Researcher: The target is a universal stress protein from Hyphomicrobiales.

Target sequence: MQILAATDFSTRSYRALRRAGLLARACGAELSLVHVVDDDQPPDLVAIETREAERILAEQIAAMAELQSLRSRPMVIVGDPFDGILRTATAVQADLIVRGRTANSFCRMSSSGRQSSA

Starting minibinder: LRRFLRRFLRSIRRFIRRFRRRFPIFRGARVFARSYGDYDVLELDLGDVEYYILLRPDPTERDLIIGARIAVEVLLVELRPRRSR

Structure prediction before any mutation:
């Protein structure tokens, strides 16, 4: 079983990473962690953000008690955040995606234009 | 096969409804089913954290049992006391 946790380094994303760690222990699952650097910006800024994201992600993994006994696979990729998460989920054959809630939820990024809550 | 997905969803929604009655912390919990490309996805929106259970095309009954187990474990993890802030 494969769990993919996505983070934008927000407080809600930090909670999502902790939840993913607890779930990986409970399920005996492998854990992958992804941050997507948005590629809609100058290439030199993308390169700086990628290096900083790798450092921040490593620091958060080291600081989280929920991740201390796990082998986790950190990944930083460049692309569209929504598409990047889905492509990563396919690449690792994820059974579950975990992420912190944002103003634009995962379902709102679909092409439907309508959000169904009921 | 899509009949299995609808039955699976109905069962999960019923379970979550019972869970919300017992644990007010899940009062705003929502469950959706959507298709993304080749995947059927069960989305669990439990407040601060969103969970997306991915079902491959043409899922077996075993795949649905695994998906249901994941949904149960998600709810149990969300109940655990945790360091806040």
């Amino acid at each position: 079983m494969q769990i993919l946790a996505a983070t934008d380094f927000s407080t809600r994303s930090y909670r999502a990473l902790r939840r993913a760690g607890l779930l990986a222990r409970a399920c005996g699952a492998e854990l992958s962690l992804v941050h997507v650097v948005d590629d809609d910006q100058p290439p030199d800024l993308v390169a700086i953000e990628t290096r900083e994201a790798e450092r921040i992600l490593a620091e958060q993994i080291a600081a989280m008690a929920e991740l201390q006994s796990l082998r986790s696979r950190p990944m930083v990729i460049v692309g569209d955040p929504f598409d990047g998460i889905l492509r990563t989920a396919t690449a690792v054959q994820a059974d579950l995606i975990v992420r912190g809630r944002t103003a634009n939820s995962f379902c709102r990024m679909s092409s439907s234009g309508r959000q169904s809550s009921a | 096969l899509r009949r299995f997905l609808r039955r699976f969803l109905r069962s999960i929604r019923r379970f979550i409804r019972r869970f919300r009655r017992r644990f007010p912390i899940f009062r705003g919990a929502r469950v959706f089913a959507r298709s993304y490309g080749d995947y059927d996805v069960l989305e669990l929106d439990l407040g601060d954290v969103e969970y997306y259970i991915l079902l491959r095309p043409d899922p077996t009954e075993r795949d649905l049992i695994i998906g249901a187990r994941i949904a149960v474990e998600v709810l149990l993890v969300e109940l655990r006391p945790r360091r806040s802030r």

Modeller: All structures, and every gain, loss or lack of change in binding, are computed rather than measured.

Researcher: The first design is Val77Phe, in the binder's second helix, where valine rests against target Arg19, Leu22 and Leu23. What happens?

Modeller: It is computed to be unfavorable. Phenylalanine meets the same residues, but binder Tyr51 loses target Leu23, and binder Asp48 trades its salt bridge to target Arg15 for one to Arg19. The ring may disturb its neighbors in this setting.

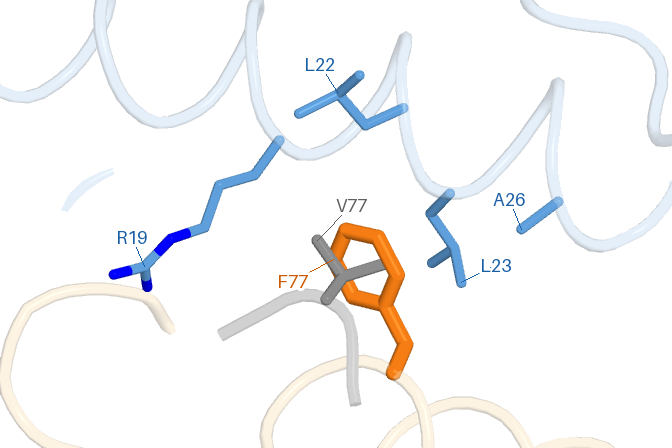
Val77Phe by target Arg19, Leu22 and Leu23, with the old side chain gray, the new orange and target residues blue. Dashes in these pictures mark polar contacts in a single prediction; some don't hold up in repeat predictions, and the text doesn't count them.

Researcher: What about Glu43Gln, at a second-strand position without lasting target contact?

Modeller: This is computed to be favorable and becomes the running best. Glutamine makes no steady contact either, though binder Tyr36 and Tyr39 now reach target Leu86. Any benefit is probably indirect.

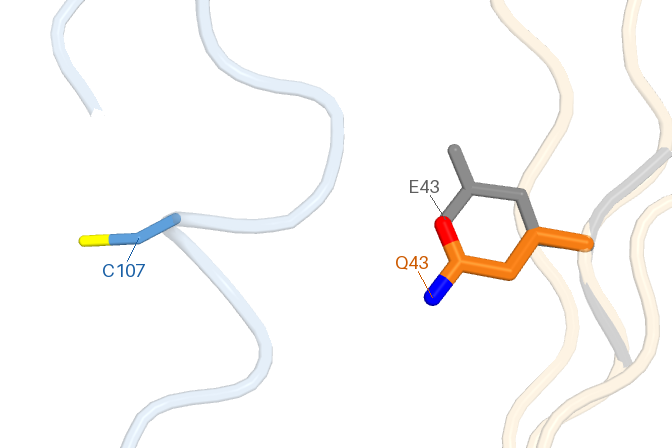
Glu43Gln with target Cys107.

Researcher: And Arg69Ile? That second-helix arginine only grazes target Met1, Ala26 and Cys27.

Modeller: The replacement is computed to be unfavorable. Isoleucine reaches target Leu23, but the binder shifts and its Ile70 leaves target Met1 and Asp95. The rearrangement may cost more than the new nonpolar contact supplies.

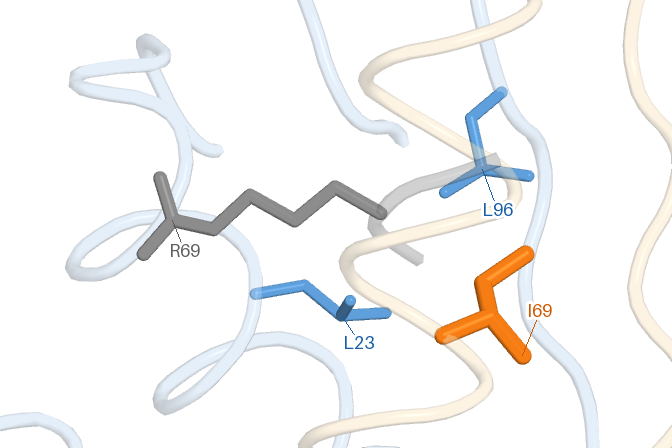
Arg69Ile by target Leu23 and Leu96, with the old binder overlaid on the new pose.

Researcher: Binder Glu50, in the third strand, pairs its backbone with target Arg99 and leans on Arg101. How does Glu50Thr fare?

Modeller: It is computed to be neutral, so glutamate stays. Threonine loses the Arg101 contact but keeps the backbone hydrogen bond, which may be what matters here.

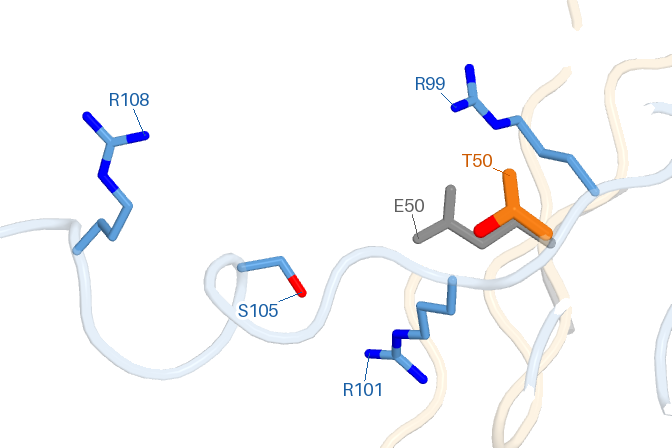
Glu50Thr with target Arg99, Arg101 and Ser105.

Researcher: Next door, binder Tyr51 lies against target Leu23, Leu96 and Val98. What does Tyr51Val do?

Modeller: That design is computed to be strongly unfavorable. Valine retains Leu96 and Val98 but misses Leu23, and binder Asp48 loses target Arg12. This hydrophobic patch seems to need a side chain large enough to span it.

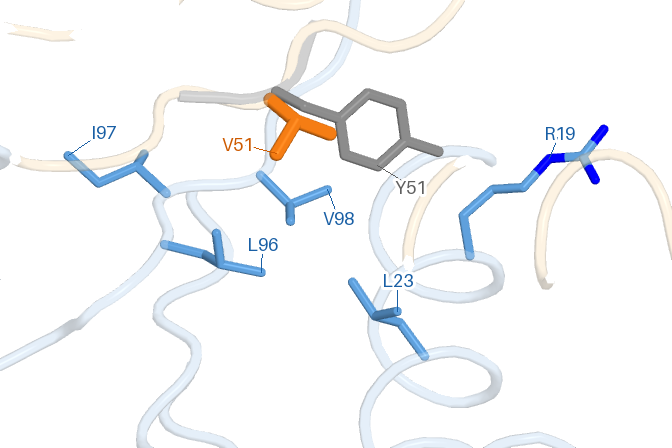
Tyr51Val with target Leu23, Leu96 and Val98.

Researcher: And Tyr52Val? This tyrosine pairs its backbone with target Ile97 and touches both Ile97 and Arg99.

Modeller: It is computed to be favorable, joining Glu43Gln in the running best. Valine keeps both Ile97 interactions and gives up Arg99, while binder Gly28 and Asp45 gain contact with target Arg101. Valine's preference for strands may steady the pairing.

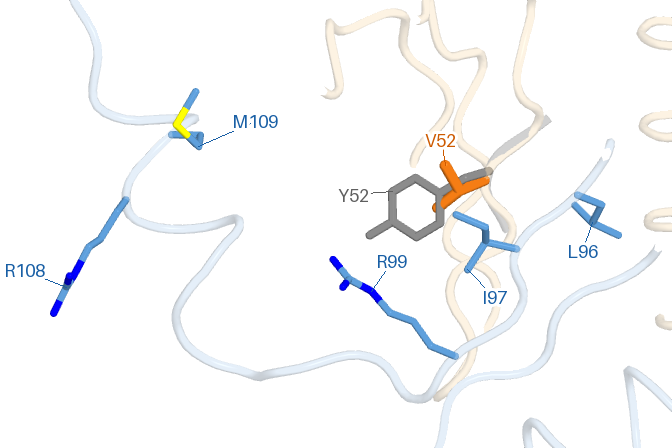
Tyr52Val with target Ile97 and Arg99.

Researcher: Binder Asp48, in a loop, forms salt bridges with target Arg12 and Arg15 and a backbone hydrogen bond with Arg101. What of Asp48Gln?

Modeller: The change is computed to be strongly unfavorable. Glutamine keeps the backbone bond and hydrogen-bonds to Arg15, but the salt bridges vanish. These arginines apparently want a negative partner.

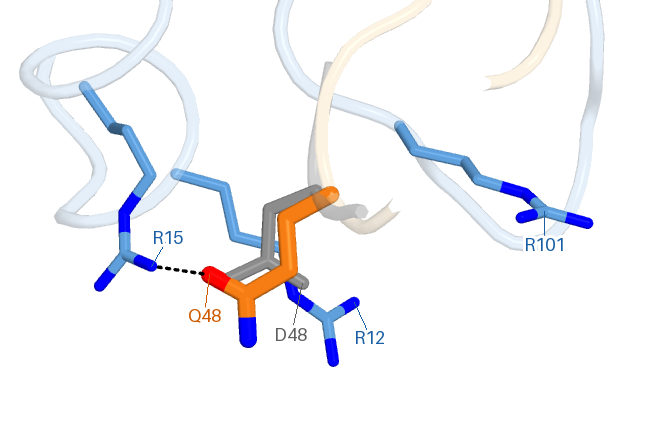
Asp48Gln with target Arg12, Arg15 and Arg101.

Researcher: How about Asp45Ser, where the second strand meets target Arg101?

Modeller: Serine is computed to be unfavorable. It still touches Arg101, but binder Tyr36 loses hydrogen bonds to the backbone of target Phe82 and Leu86. Aspartate's charge near the arginine may help position the sheet.

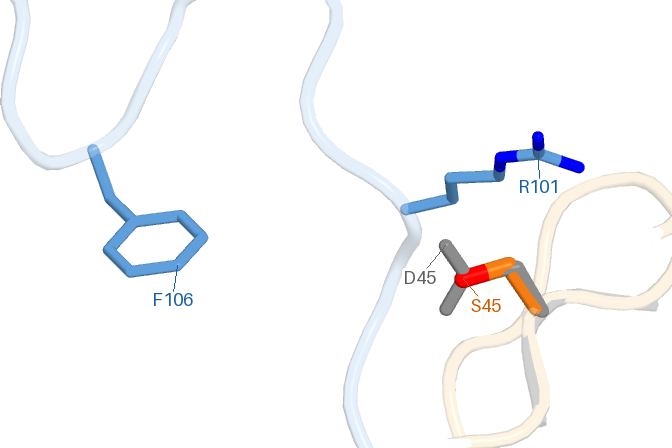
Asp45Ser with target Arg101 and Phe106.

Researcher: Besides making those bonds, Tyr36 in the binder's first strand nestles against target Phe82, Leu86 and Ile97. What follows from Tyr36Leu?

Modeller: It is computed to be unfavorable. Leucine retains only its packing against Leu86, presumably because it lacks the ring's reach and the hydroxyl.

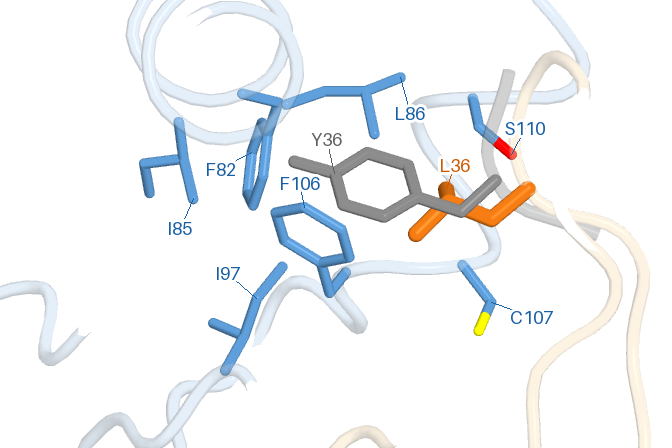
Tyr36Leu with target Phe82, Leu86 and Ile97.

Researcher: Back at the binder aspartate touching target Arg101, what does Asp45Tyr give?

Modeller: A design computed to be strongly unfavorable. Tyrosine also touches Arg101, but binder Tyr36 loses packing against target Phe82 and Ile97. Like serine it removes the charge, and its bulk may add disruption.

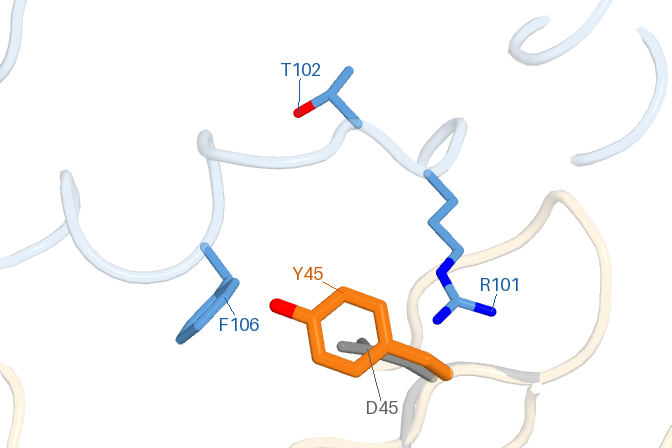
Asp45Tyr with target Arg101, Thr102 and Phe106.

Researcher: Consider Arg30Thr/Tyr39Phe/Leu54Tyr. Binder Arg30 brushes target Arg101; binder Tyr39 contacts target Leu86 and hydrogen-bonds to Thr90; binder Leu54 touches target Ala94 and Ile97 and pairs with the Asp95 backbone.

Modeller: Together they are computed to be strongly unfavorable. The binder cannot be placed reliably, so there are no new contacts to interpret. Losing the hydroxyl at 39 or crowding at 54 could contribute, but no single replacement can be blamed.

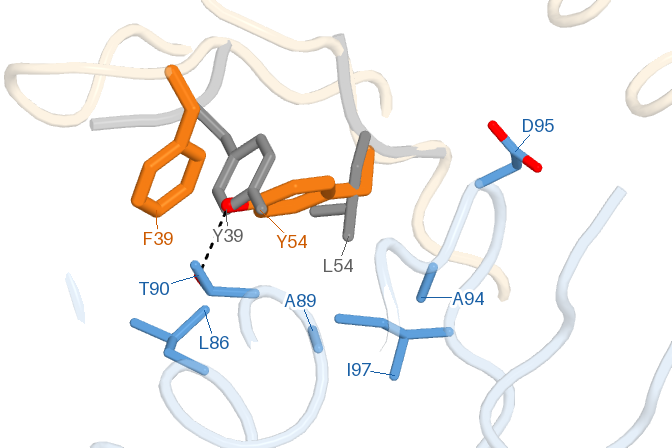
Leu54Tyr and Tyr39Phe with target Leu86, Thr90, Ala94 and Ile97.

Researcher: What about Asp48Glu/Ile66Arg/Val77Phe? The aspartate bridges to target Arg12 and Arg15, the second-helix isoleucine has no stable partner, and the valine touches target Leu22 and Leu23.

Modeller: The combination is computed to be favorable, and all three enter the running best. Glutamate keeps the Arg15 salt bridge and touches Arg12, arginine forms a salt bridge with target Asp95, and phenylalanine covers target Arg19, Leu22, Leu23 and Ala26. Charge pairing and broader packing may both help, but the credit cannot be divided, and Val77Phe alone is unfavorable in the starting design.

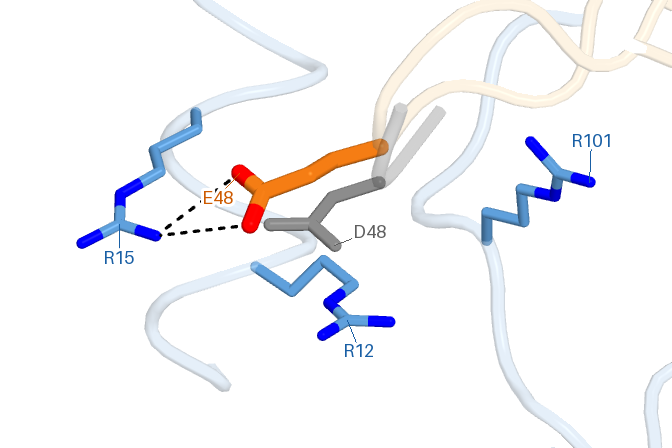
Asp48Glu with target Arg12, Arg15 and Arg101.

Researcher: In the third strand, binder Val49 sits against target Ala16 and Arg19. How does Val49Thr compare?

Modeller: It is computed to be neutral, and valine remains. Threonine only skims those residues and target Val98, Arg99 and Arg101, suggesting that close packing here contributes little.

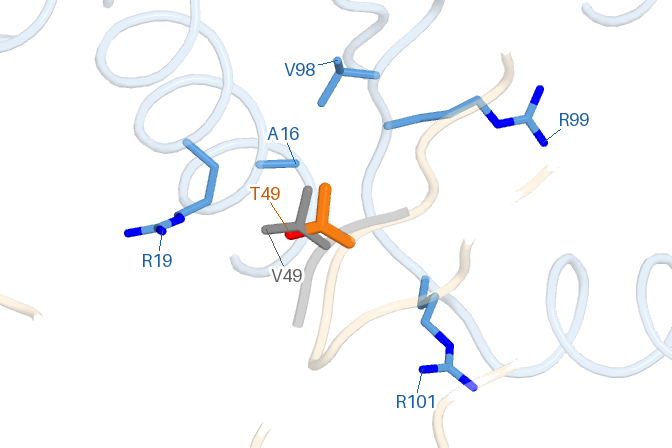
Val49Thr with target Ala16, Arg19 and Val98.

Researcher: Binder Arg82, in a loop, touches target Arg19, putting like charges together. And Arg82Leu?

Modeller: The swap is computed to be neutral and is not kept. Leucine has no persistent target contact, so lost packing may offset any relief from repulsion.

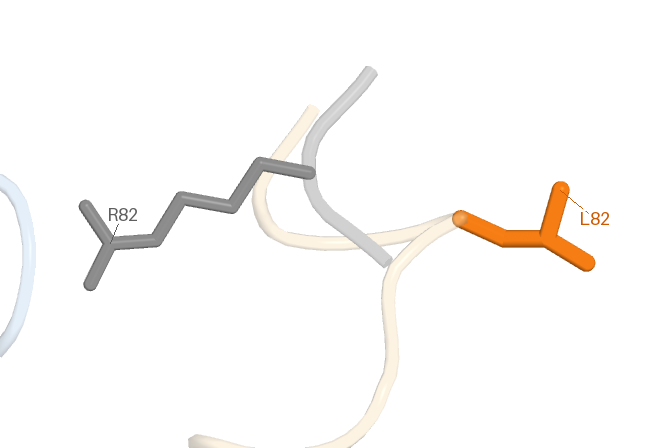
Arg82Leu, with the old binder overlaid on the new pose and no target residue near enough to draw.

Researcher: Take Tyr36Leu/Val49Thr/Glu50Thr. On the target, the tyrosine contacts Phe82, Leu86 and Ile97, the valine Ala16 and Arg19, and the glutamate Arg101, Ser105 and Arg99, now with a salt bridge to the last.

Modeller: This design is computed to be neutral, leaving the running best unchanged. Leucine holds only Leu86, binder Thr49 makes glancing contacts, and binder Thr50 keeps backbone pairing and packing with Arg99. The contacts do not explain why Tyr36Leu is tolerated here but not earlier.

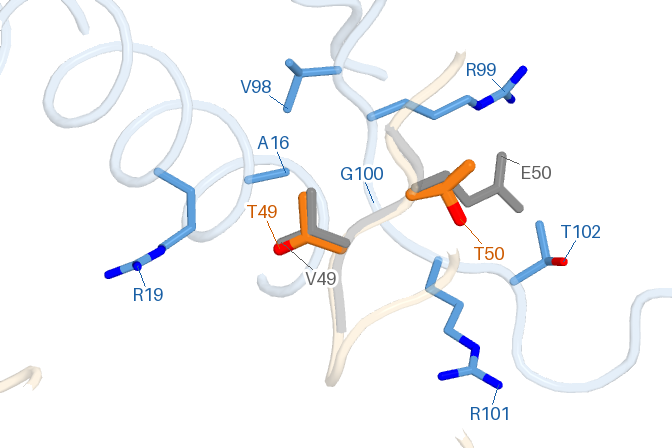
Glu50Thr and Val49Thr with target Ala16, Arg19, Arg99 and Arg101.

Researcher: Binder Glu78, in the second helix, has a salt bridge to target Arg19. What does Glu78Asp do?

Modeller: It is computed to be unfavorable. The bridge survives, so the contacts offer no clear cause; perhaps the shorter side chain makes it with poorer geometry.

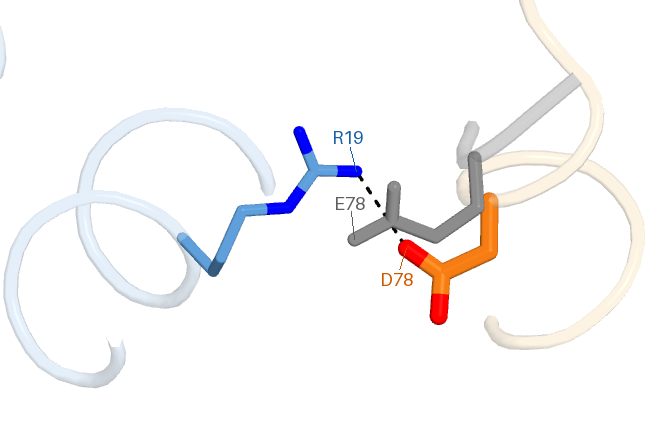
Glu78Asp with target Arg19.

Researcher: And Phe32Ser, where the first-strand ring lightly touches target Phe106?

Modeller: Serine is computed to be neutral and is not adopted. It makes no steady target contact, so the ring probably adds little to the interface.

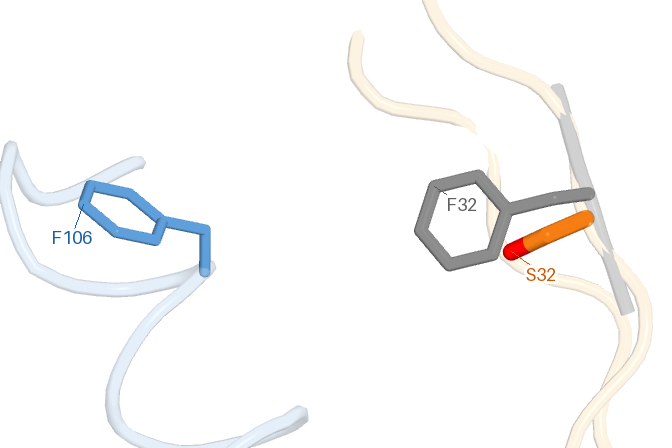
Phe32Ser with target Phe106.

Researcher: Which design is best overall?

Modeller: The one carrying Glu43Gln/Asp48Glu/Tyr52Val/Ile66Arg/Val77Phe. It is computed to be strongly favorable against the start, with a confidently predicted interface.

Its sequence: LRRFLRRFLRSIRRFIRRFRRRFPIFRGARVFARSYGDYDVLQLDLGEVEYVILLRPDPTERDLIRGARIAVEVLLFELRPRRSR

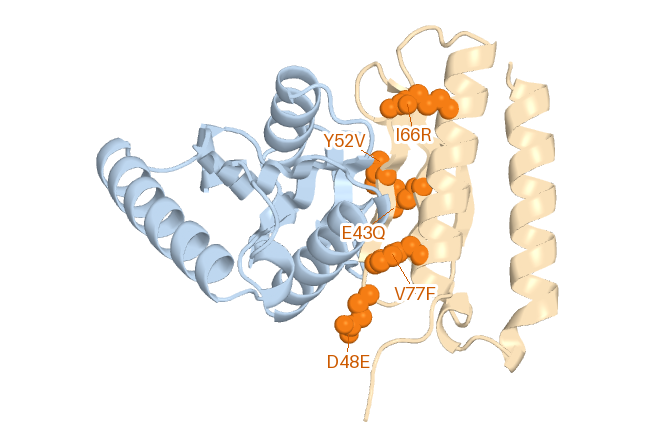
The whole final complex, target pale blue and binder pale orange, with side chains that differ from the start as orange spheres.

Researcher: What does this target want from a binder?

Modeller: The predictions favor a strand whose positions 50, 52 and 54 pair with the backbone of target Arg99, Ile97 and Asp95. Compact valine suits binder position 52, while 51 prefers tyrosine's reach across target Leu23, Leu96 and Val98.

Around that strand, they favor acids facing the target's arginines: aspartate or glutamate at binder position 48 by Arg12 and Arg15, aspartate at 45 by Arg101, and glutamate at 78 by Arg19. Glutamine is preferred to glutamate at 43. Binder Tyr36 and Tyr39 cover the target helix bearing Phe82, Leu86 and Thr90, though the need for Tyr36 depends on context. Binder Arg66 and Phe77 are supported only as a set with Glu48.

The predictions argue against removing the charge at binder positions 45 or 48, shortening 51 or 78, placing isoleucine at 69, or combining Arg30Thr/Tyr39Phe/Leu54Tyr.